Design review of a minibinder against Dyella monticola polyhydroxyalkanoic acid synthase

The starting design is a 90-residue minibinder that rests its third and fourth helices against a largely helical surface of polyhydroxyalkanoic acid synthase from Dyella monticola. The target sequence may represent a single domain of that protein. Every structure and binding outcome here is computed, and nothing has been measured.

Target sequence: MPSIDIRRPHQLSSAEAHAVIDKVAARMREKFDVQTQWQNEALTFQRPGINGKIAINSDEIHVSAQLGMLLSPLKSMIEQEIRRKLDEHFG

Starting binder sequence: SMKYAKEFEKLVDKMLEKYKDELTKKEKKEVKRVGKKMVKIAKGVPPERSRPDELVAEAFQEGLQKPISKEEAIILVKNANMILLLVYND

Predicted complex (target, then binder):
Amino acid sequence: MPSIDIRRPHQLSSAEAHAVIDKVAARMREKFDVQTQWQNEALTFQRPGINGKIAINSDEIHVSAQLGMLLSPLKSMIEQEIRRKLDEHFG
Amino acid sequence: SMKYAKEFEKLVDKMLEKYKDELTKKEKKEVKRVGKKMVKIAKGVPPERSRPDELVAEAFQEGLQKPISKEEAIILVKNANMILLLVYND
């Protein structure tokens, strides 16, 4: 099963990073009908065809996900968009 | 481009025909609604920026050729639309 595994440095405090990811989660729920939950310093997310998490570490954001239905062959395109969004929010 | 707008229309019609005896009236309406969104997005993309449309159409077509359930097909078309929204609007 194809998987996403992206690590991106950040210079924010834990609280600032958490606030950014809260905004991302709200958009995911609103725009993409994704369920989200916080588990400690990781936001978990699920919808049919993609399940994953966004983890906040002290100096990096780690996005990991498993891809299914239609999304597997589009992995590279999805990775590119995730990196672009991370740059937008943490750049 | 009109090319991929027509392609998405054809693929949605193919899905509706394949599952016509299994889909409820509500499900057919939802699939048509999602299909119209995909067509609208594709119409707004100039041909030189349509590589994502091409890849999504290929993935959608390949998925529909497999022996998948109607529930899986509904997921397939909704995921196709989600990727178009991600790439072109978000």
């Amino acid at each position: 099963m194809p998987s996403i595994d992206i690590r991106r440095p950040h210079q924010l405090s834990s609280a600032e990073a958490h606030a950014v990811i809260d905004k991302v989660a709200a958009r995911m729920r609103e725009k993409f009908d994704v369920q989200t939950q916080w588990q400690n310093e990781a936001l978990t997310f699920q919808r049919p065809g993609i399940n994953g998490k966004i983890a906040i570490n002290s100096d990096e954001i780690h996005v990991s996900a498993q891809l299914g239905m239609l999304l597997s062959p589009l992995k590279s395109m999805i990775e590119q968009e995730i990196r672009r969004k991370l740059d937008e929010h943490f750049g | 481009s009109m090319k991929y707008a027509k392609e998405f229309e054809k693929l949605v019609d193919k899905m509706l025909e394949k599952y016509k005896d299994e889909l409820t009236k509500k499900e057919k309406k939802e699939v048509k609604r999602v299909g119209k969104k995909m067509v609208k997005i594709a119409k707004g993309v100039p041909p030189e920026r349509s590589r994502p449309d091409e890849l999504v159409a290929e993935a959608f077509q390949e998925g529909l050729q497999k022996p998948i359930s109607k529930e899986e097909a509904i997921i397939l078309v909704k995921n196709a639309n989600m990727i178009l929204l991600l790439v072109y609007n978000d």

From the binder's third helix, Pro52 lies against target Met77 and Ala59 against target Leu74. Along the fourth, Ile75 meets target Pro48 and Leu76 meets target Leu70, while Asn79 touches target Leu71 and hydrogen-bonds to target Arg47 and the backbone of Pro48. Further on, binder Met82, Ile83, Leu86 and Val87 cover a mostly nonpolar patch formed by target Phe32, Arg47, Leu71, Leu74, Met77, Ile78 and Glu81. The binder's terminal Asp90 forms a salt bridge with target Arg27. This design is the current lead unless a variant improves on it.

The binder is first altered by p.Val56Ala, at a third-helix valine that only grazes target Leu74 and Met77. Its predicted grip on the target is greatly loosened, and the edit is dropped. The variant has no reliable bound arrangement to inspect. Such light contact hardly explains the loss, though the valine may fill space or support neighbouring side chains in a way alanine cannot.

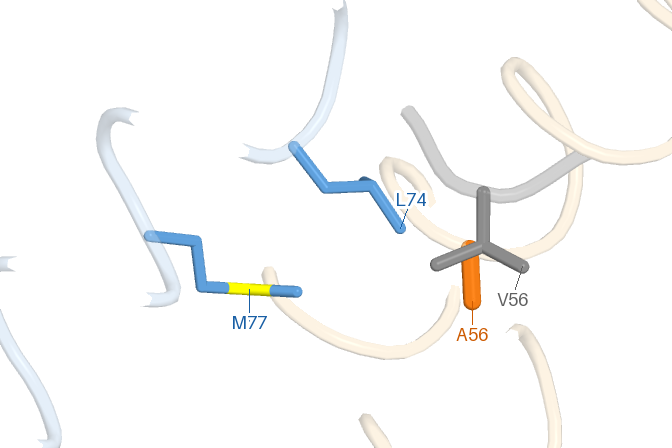
The p.Val56Ala edit, with the old side chain in gray, the new one in orange, and target Leu74 and Met77 in blue. In every panel, a dashed line is a polar contact in that particular model; a bond that most other predictions lack is treated as absent in the text.

The edit p.Leu86Gln replaces a fourth-helix leucine that rests on target Phe32 and Glu81. The model says this severely weakens the interface, so the leucine stays. The binder can no longer be placed with confidence. A likely reason is that glutamine's amide is costly to bury beside an aromatic ring, where a hydrocarbon side chain sits comfortably.

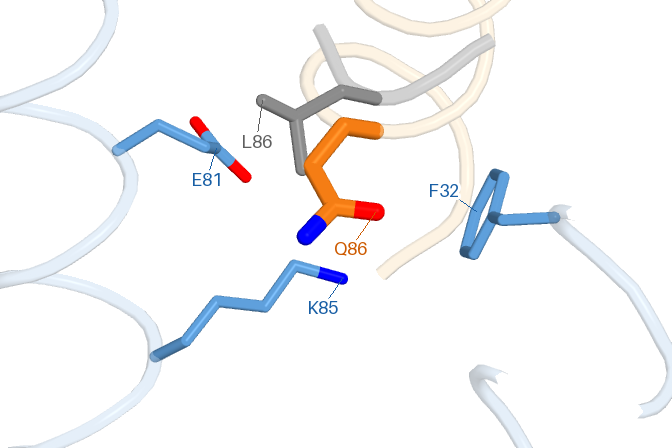
The p.Leu86Gln edit beside target Phe32, Glu81 and Lys85.

In p.Glu72Ile, the residue replaced is a glutamate early in the fourth helix that just brushes target Met69. This variant will presumably bind far more weakly than the current lead, and it is set aside. No dependable complex emerges, and the glutamate's faint contact does not explain why.

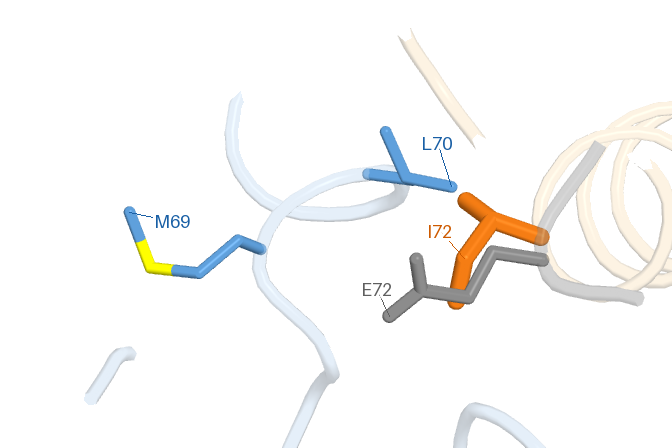
The p.Glu72Ile edit with target Met69 and Leu70.

With p.Ala59Leu, a leucine takes the place of the third-helix alanine lying against target Leu74. The binder is expected to bind much worse, and the current lead stands. The leucine reaches target Pro73 as well as Leu74, but binder Asn79 loses its hydrogen bond to the backbone of target Pro48, and binder Asp90 loses its salt bridge with target Arg27. The extra bulk probably shifts the binder enough to break these distant links.

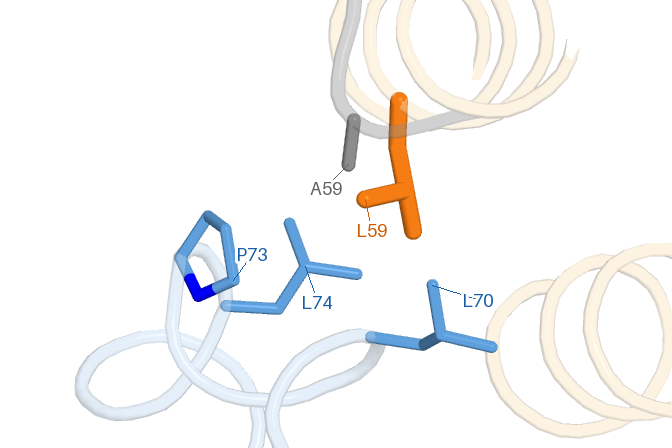
The p.Ala59Leu edit near target Leu70, Pro73 and Leu74.

The edit p.Ile83Trp puts a tryptophan where a fourth-helix isoleucine nestles among target Leu71, Leu74 and Ile78. Judged against the current lead, the variant's computed hold is far looser, and it is discarded. Its position on the target is left unresolved. Tryptophan is also hydrophobic, so the trouble may be that its broad, rigid rings do not fit this space.

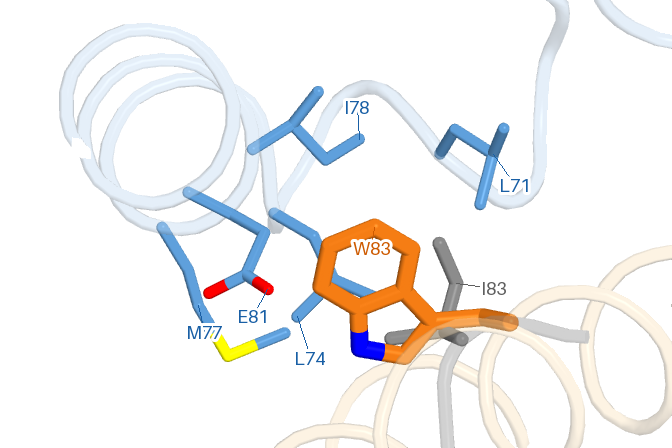
The p.Ile83Trp edit among target Leu71, Leu74, Met77, Ile78 and Glu81.

The binder is next altered by p.Ile83Gln, which offers the same three target residues a slimmer, polar side chain. Its modelled grip is sharply loosened, so the isoleucine is retained. Again there is no trustworthy complex. An amide would find no hydrogen-bond partner among those side chains, and the two variants together suggest that this site needs both nonpolar character and moderate size.

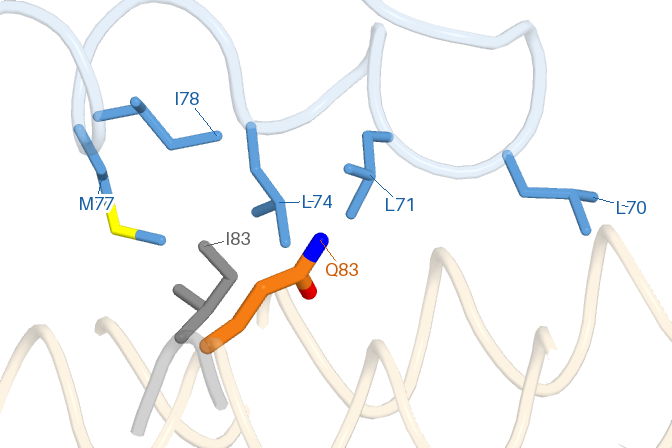
The p.Ile83Gln edit with target Leu70, Leu71, Leu74, Met77 and Ile78.

In p.Asp53Leu, a leucine replaces a third-helix aspartate that has no lasting contact with the target. The model says the edit strengthens the interface, and this variant becomes the current lead. The leucine makes no consistent contact either. Elsewhere, binder Asn89 gains a backbone hydrogen bond to target Lys31, while binder Asp90 gives up its salt bridge with target Arg27. These changes do not clearly account for the gain. Leucine favors a helix more than aspartate does, so it may help indirectly by steadying the binder.

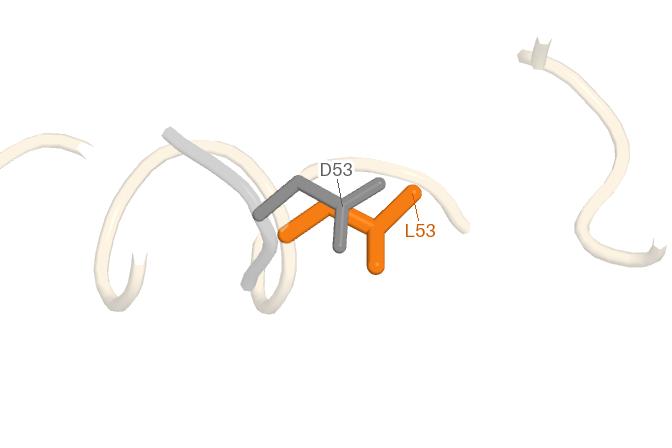
The p.Asp53Leu edit, with no target residue near enough to be drawn.

The edit p.Leu86Trp enlarges a leucine that, in the current lead, touches target Phe32, Glu81 and Lys85. The variant is predicted to bind more strongly and takes over as the current lead, carrying p.Asp53Leu + p.Leu86Trp. The tryptophan keeps all three contacts and adds target Ile78 and Ile82. Binder Leu55 now meets target Met77, binder Leu85 meets target Lys31, and the salt bridge from binder Asp90 to target Arg27 returns. In exchange, binder Asn79, Ile83 and Val87 draw away from target Leu71, Leu74 and Met77, respectively. The indole seems to fill a hydrophobic hollow that leucine only partly occupies.

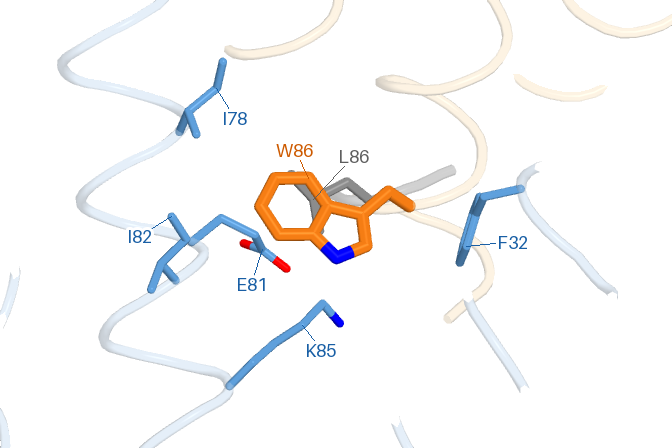
The p.Leu86Trp edit among target Phe32, Ile78, Glu81, Ile82 and Lys85.

One position along, p.Val87Asn changes a valine that rests against target Glu81. With the asparagine in place, the binder is expected to bind much worse, and the edit is not kept. The new side chain only skims target Met77 and Glu81. Binder Ile83 regains target Leu74, and binder Asp90 leans on target Arg27 but loses a salt bridge with target Lys31. The polar amide probably cannot reproduce valine's compact packing, which may unsettle the end of the helix.

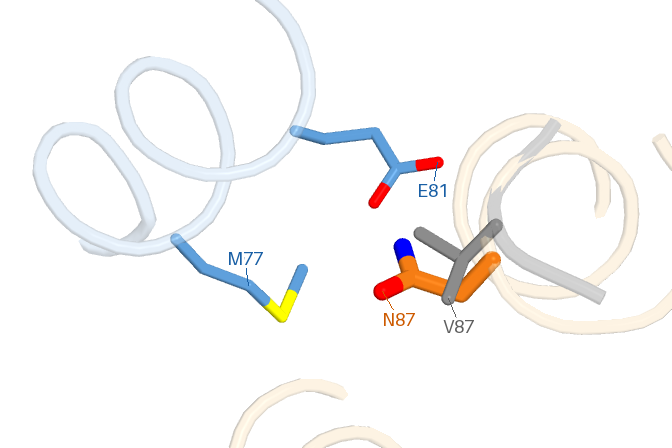
The p.Val87Asn edit beside target Met77 and Glu81.

The edit p.Phe60Thr removes a third-helix aromatic ring that lightly touches target Leu70. Judged against the current lead, the variant's predicted hold is neither notably firmer nor looser, so the phenylalanine stays. The threonine has no persistent target contact, and binder Leu76 loses its contact with target Met69. The ring apparently sits at the margin of the interface and contributes little.

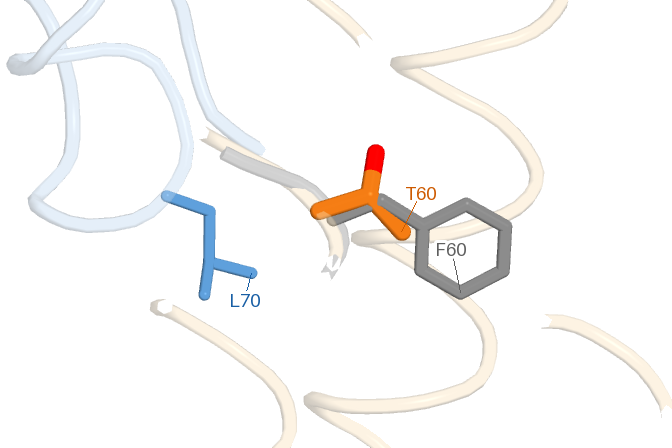
The p.Phe60Thr edit near target Leu70.

The binder is then altered by p.Trp86Lys, at the tryptophan surrounded by target Phe32, Ile78, Glu81, Ile82 and Lys85. Its computed grip is drastically loosened, and the tryptophan is kept. No credible bound structure results. Although lysine could in principle pair with target Glu81, it would bring a positive charge into a largely nonpolar hollow beside target Lys85. Taken with the glutamine variant, this suggests that the position depends on burying hydrophobic surface.

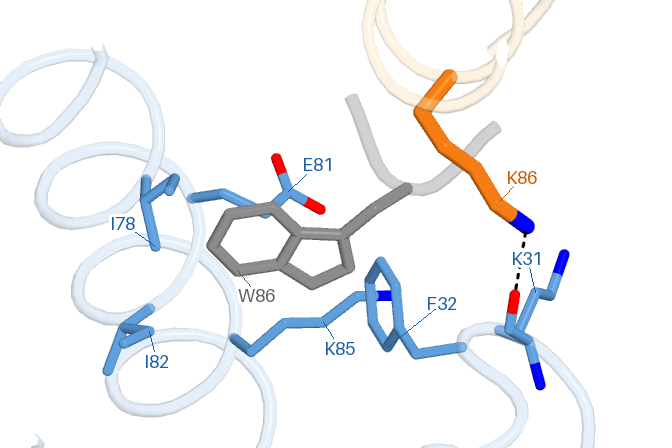
The p.Trp86Lys edit with target Lys31, Phe32, Ile78, Glu81, Ile82 and Lys85.

The edit p.Asp90Asn neutralizes the side chain of the binder's terminal residue. In the current lead, that aspartate forms salt bridges with target Arg27, Lys31 and Lys85, lies against target Phe32 and Lys85, and makes a backbone hydrogen bond to the latter. The model says the edit weakens the interface, so it is dropped. The asparagine makes only a backbone hydrogen bond to target Lys31, and the likely cost is the loss of the salt bridges without an adequate replacement.

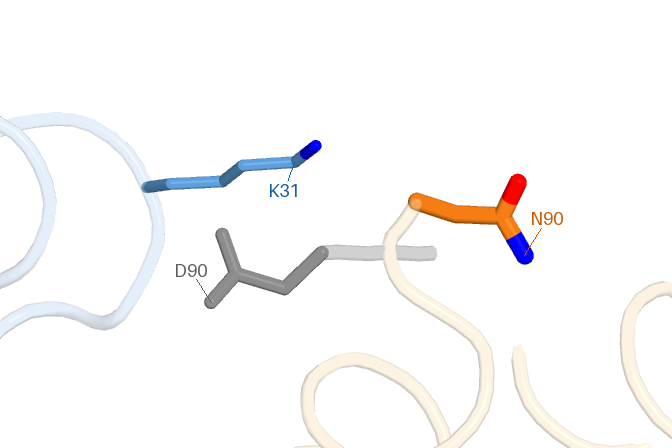
The p.Asp90Asn edit beside target Lys31, with the old binder laid onto the new pose.

In p.Leu76Phe, an aromatic ring replaces a fourth-helix leucine that sits against target Met69 and Leu70. The variant is expected to show stronger binding and becomes the current lead, with both earlier accepted edits retained. The phenylalanine lies on target Leu70 and Leu71. Binder Val56, Ala59 and Ile68 gain contacts with target Leu74, Pro73 and Leu70, respectively, while binder Ile83 loses target Leu71. The broader side chain appears to suit this leucine-rich stretch and to seat the third helix and the following loop more closely.

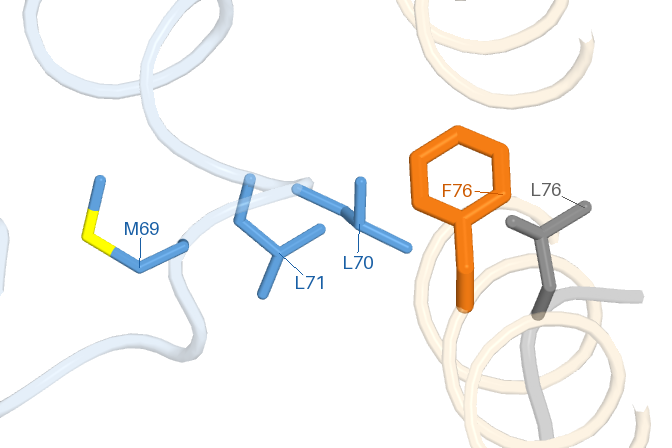
The p.Leu76Phe edit with target Met69, Leu70 and Leu71.

The edit p.Lys78Asn shortens and neutralizes a fourth-helix lysine that grazes target Arg47. With it in place, the binder is predicted to bind about the same, and the current lead is unchanged. The asparagine touches that arginine just as faintly. Any repulsion between the two positive side chains is probably too weak to matter.

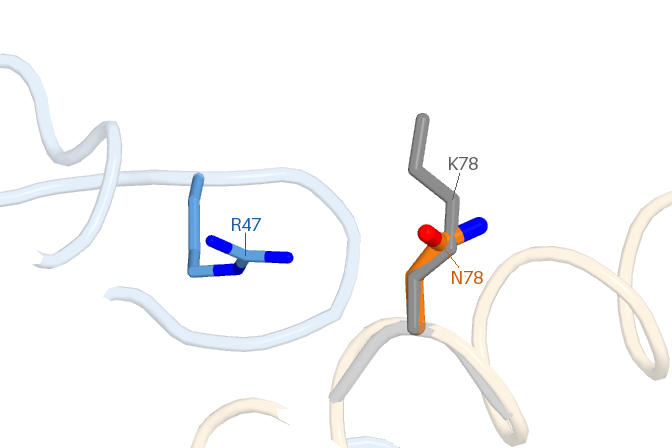
The p.Lys78Asn edit near target Arg47.

With p.Asp90Ser, a small hydroxyl side chain replaces the terminal aspartate that pairs with target Arg27, Lys31 and Lys85 and touches target Phe32. Judged against the current lead, the variant's modelled hold is roughly as firm, and the edit is not carried forward. The serine gives up those contacts and hydrogen-bonds to target Arg84. A negative side chain therefore seems dispensable here, perhaps because the flexible chain end can find another partner with serine, which asparagine does less effectively.

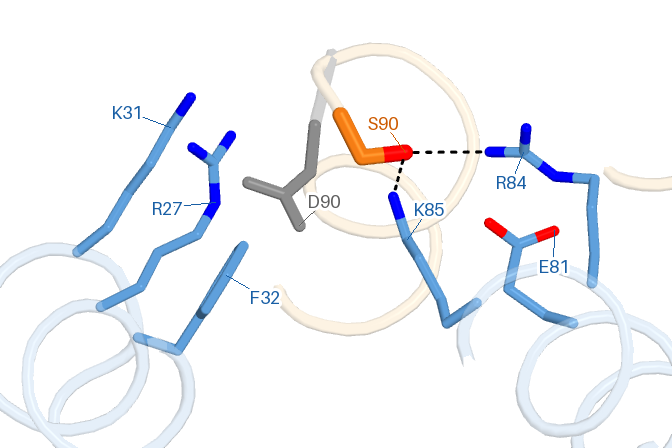
The p.Asp90Ser edit among target Arg27, Lys31, Phe32, Glu81, Arg84 and Lys85.

The binder is altered by p.Val87Thr, at the valine lying against target Glu81. Its predicted grip is kept about as it was, and the valine remains. The threonine lightly touches target Met77, Glu81 and Arg84. Threonine is polar like asparagine but shares valine's compact, branched shape, which suggests that shape matters more here than strict hydrophobicity.

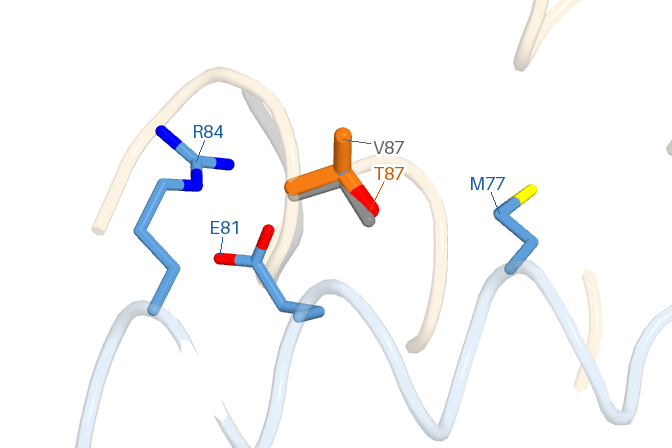
The p.Val87Thr edit beside target Met77, Glu81 and Arg84.

The best design overall is p.Asp53Leu + p.Leu76Phe + p.Leu86Trp. It is predicted to bind far better than the starting design, and its interface is modelled with confidence.

Final binder sequence: SMKYAKEFEKLVDKMLEKYKDELTKKEKKEVKRVGKKMVKIAKGVPPERSRPLELVAEAFQEGLQKPISKEEAIIFVKNANMILLWVYND

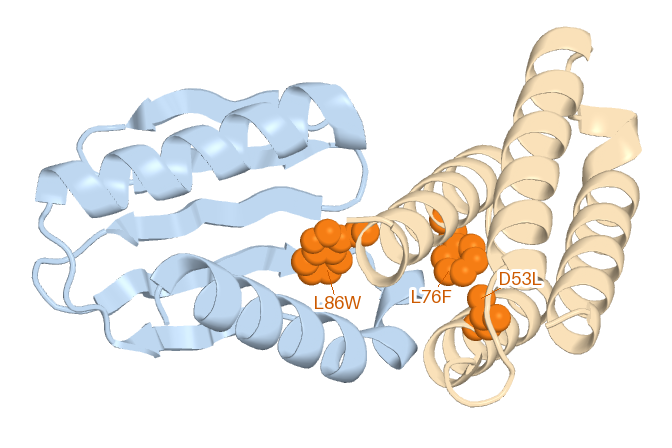
The whole final complex, with the target in pale blue, the binder in pale orange, and the side chains that differ from the start as orange spheres.

Against this target, the predictions favor a hydrophobic face on the binder's fourth helix with two aromatic anchors. Trp86 occupies the hollow lined by target Phe32, Ile78 and Ile82, and Phe76 covers target Leu70 and Leu71. Between them, binder position 83 prefers a medium-sized nonpolar side chain such as isoleucine, and binder Asn79, never itself edited, supplies hydrogen bonds to target Arg47 and Pro48. Binder position 87 suits a small branched residue, either valine or threonine. On the third helix, the predictions favor Val56 and a small Ala59 against target Leu74, along with leucine over aspartate at position 53, whose benefit appears indirect.

At the edges, binder position 90 does about equally well with aspartate or serine facing the target's basic residues, and positions 60 and 78 tolerate the smaller polar residues tried. The predictions argue against glutamine at binder positions 83 or 86, lysine at 86, extra bulk at 59 or 83, trimming Val56, replacing Glu72 with isoleucine, and asparagine at 87 or 90.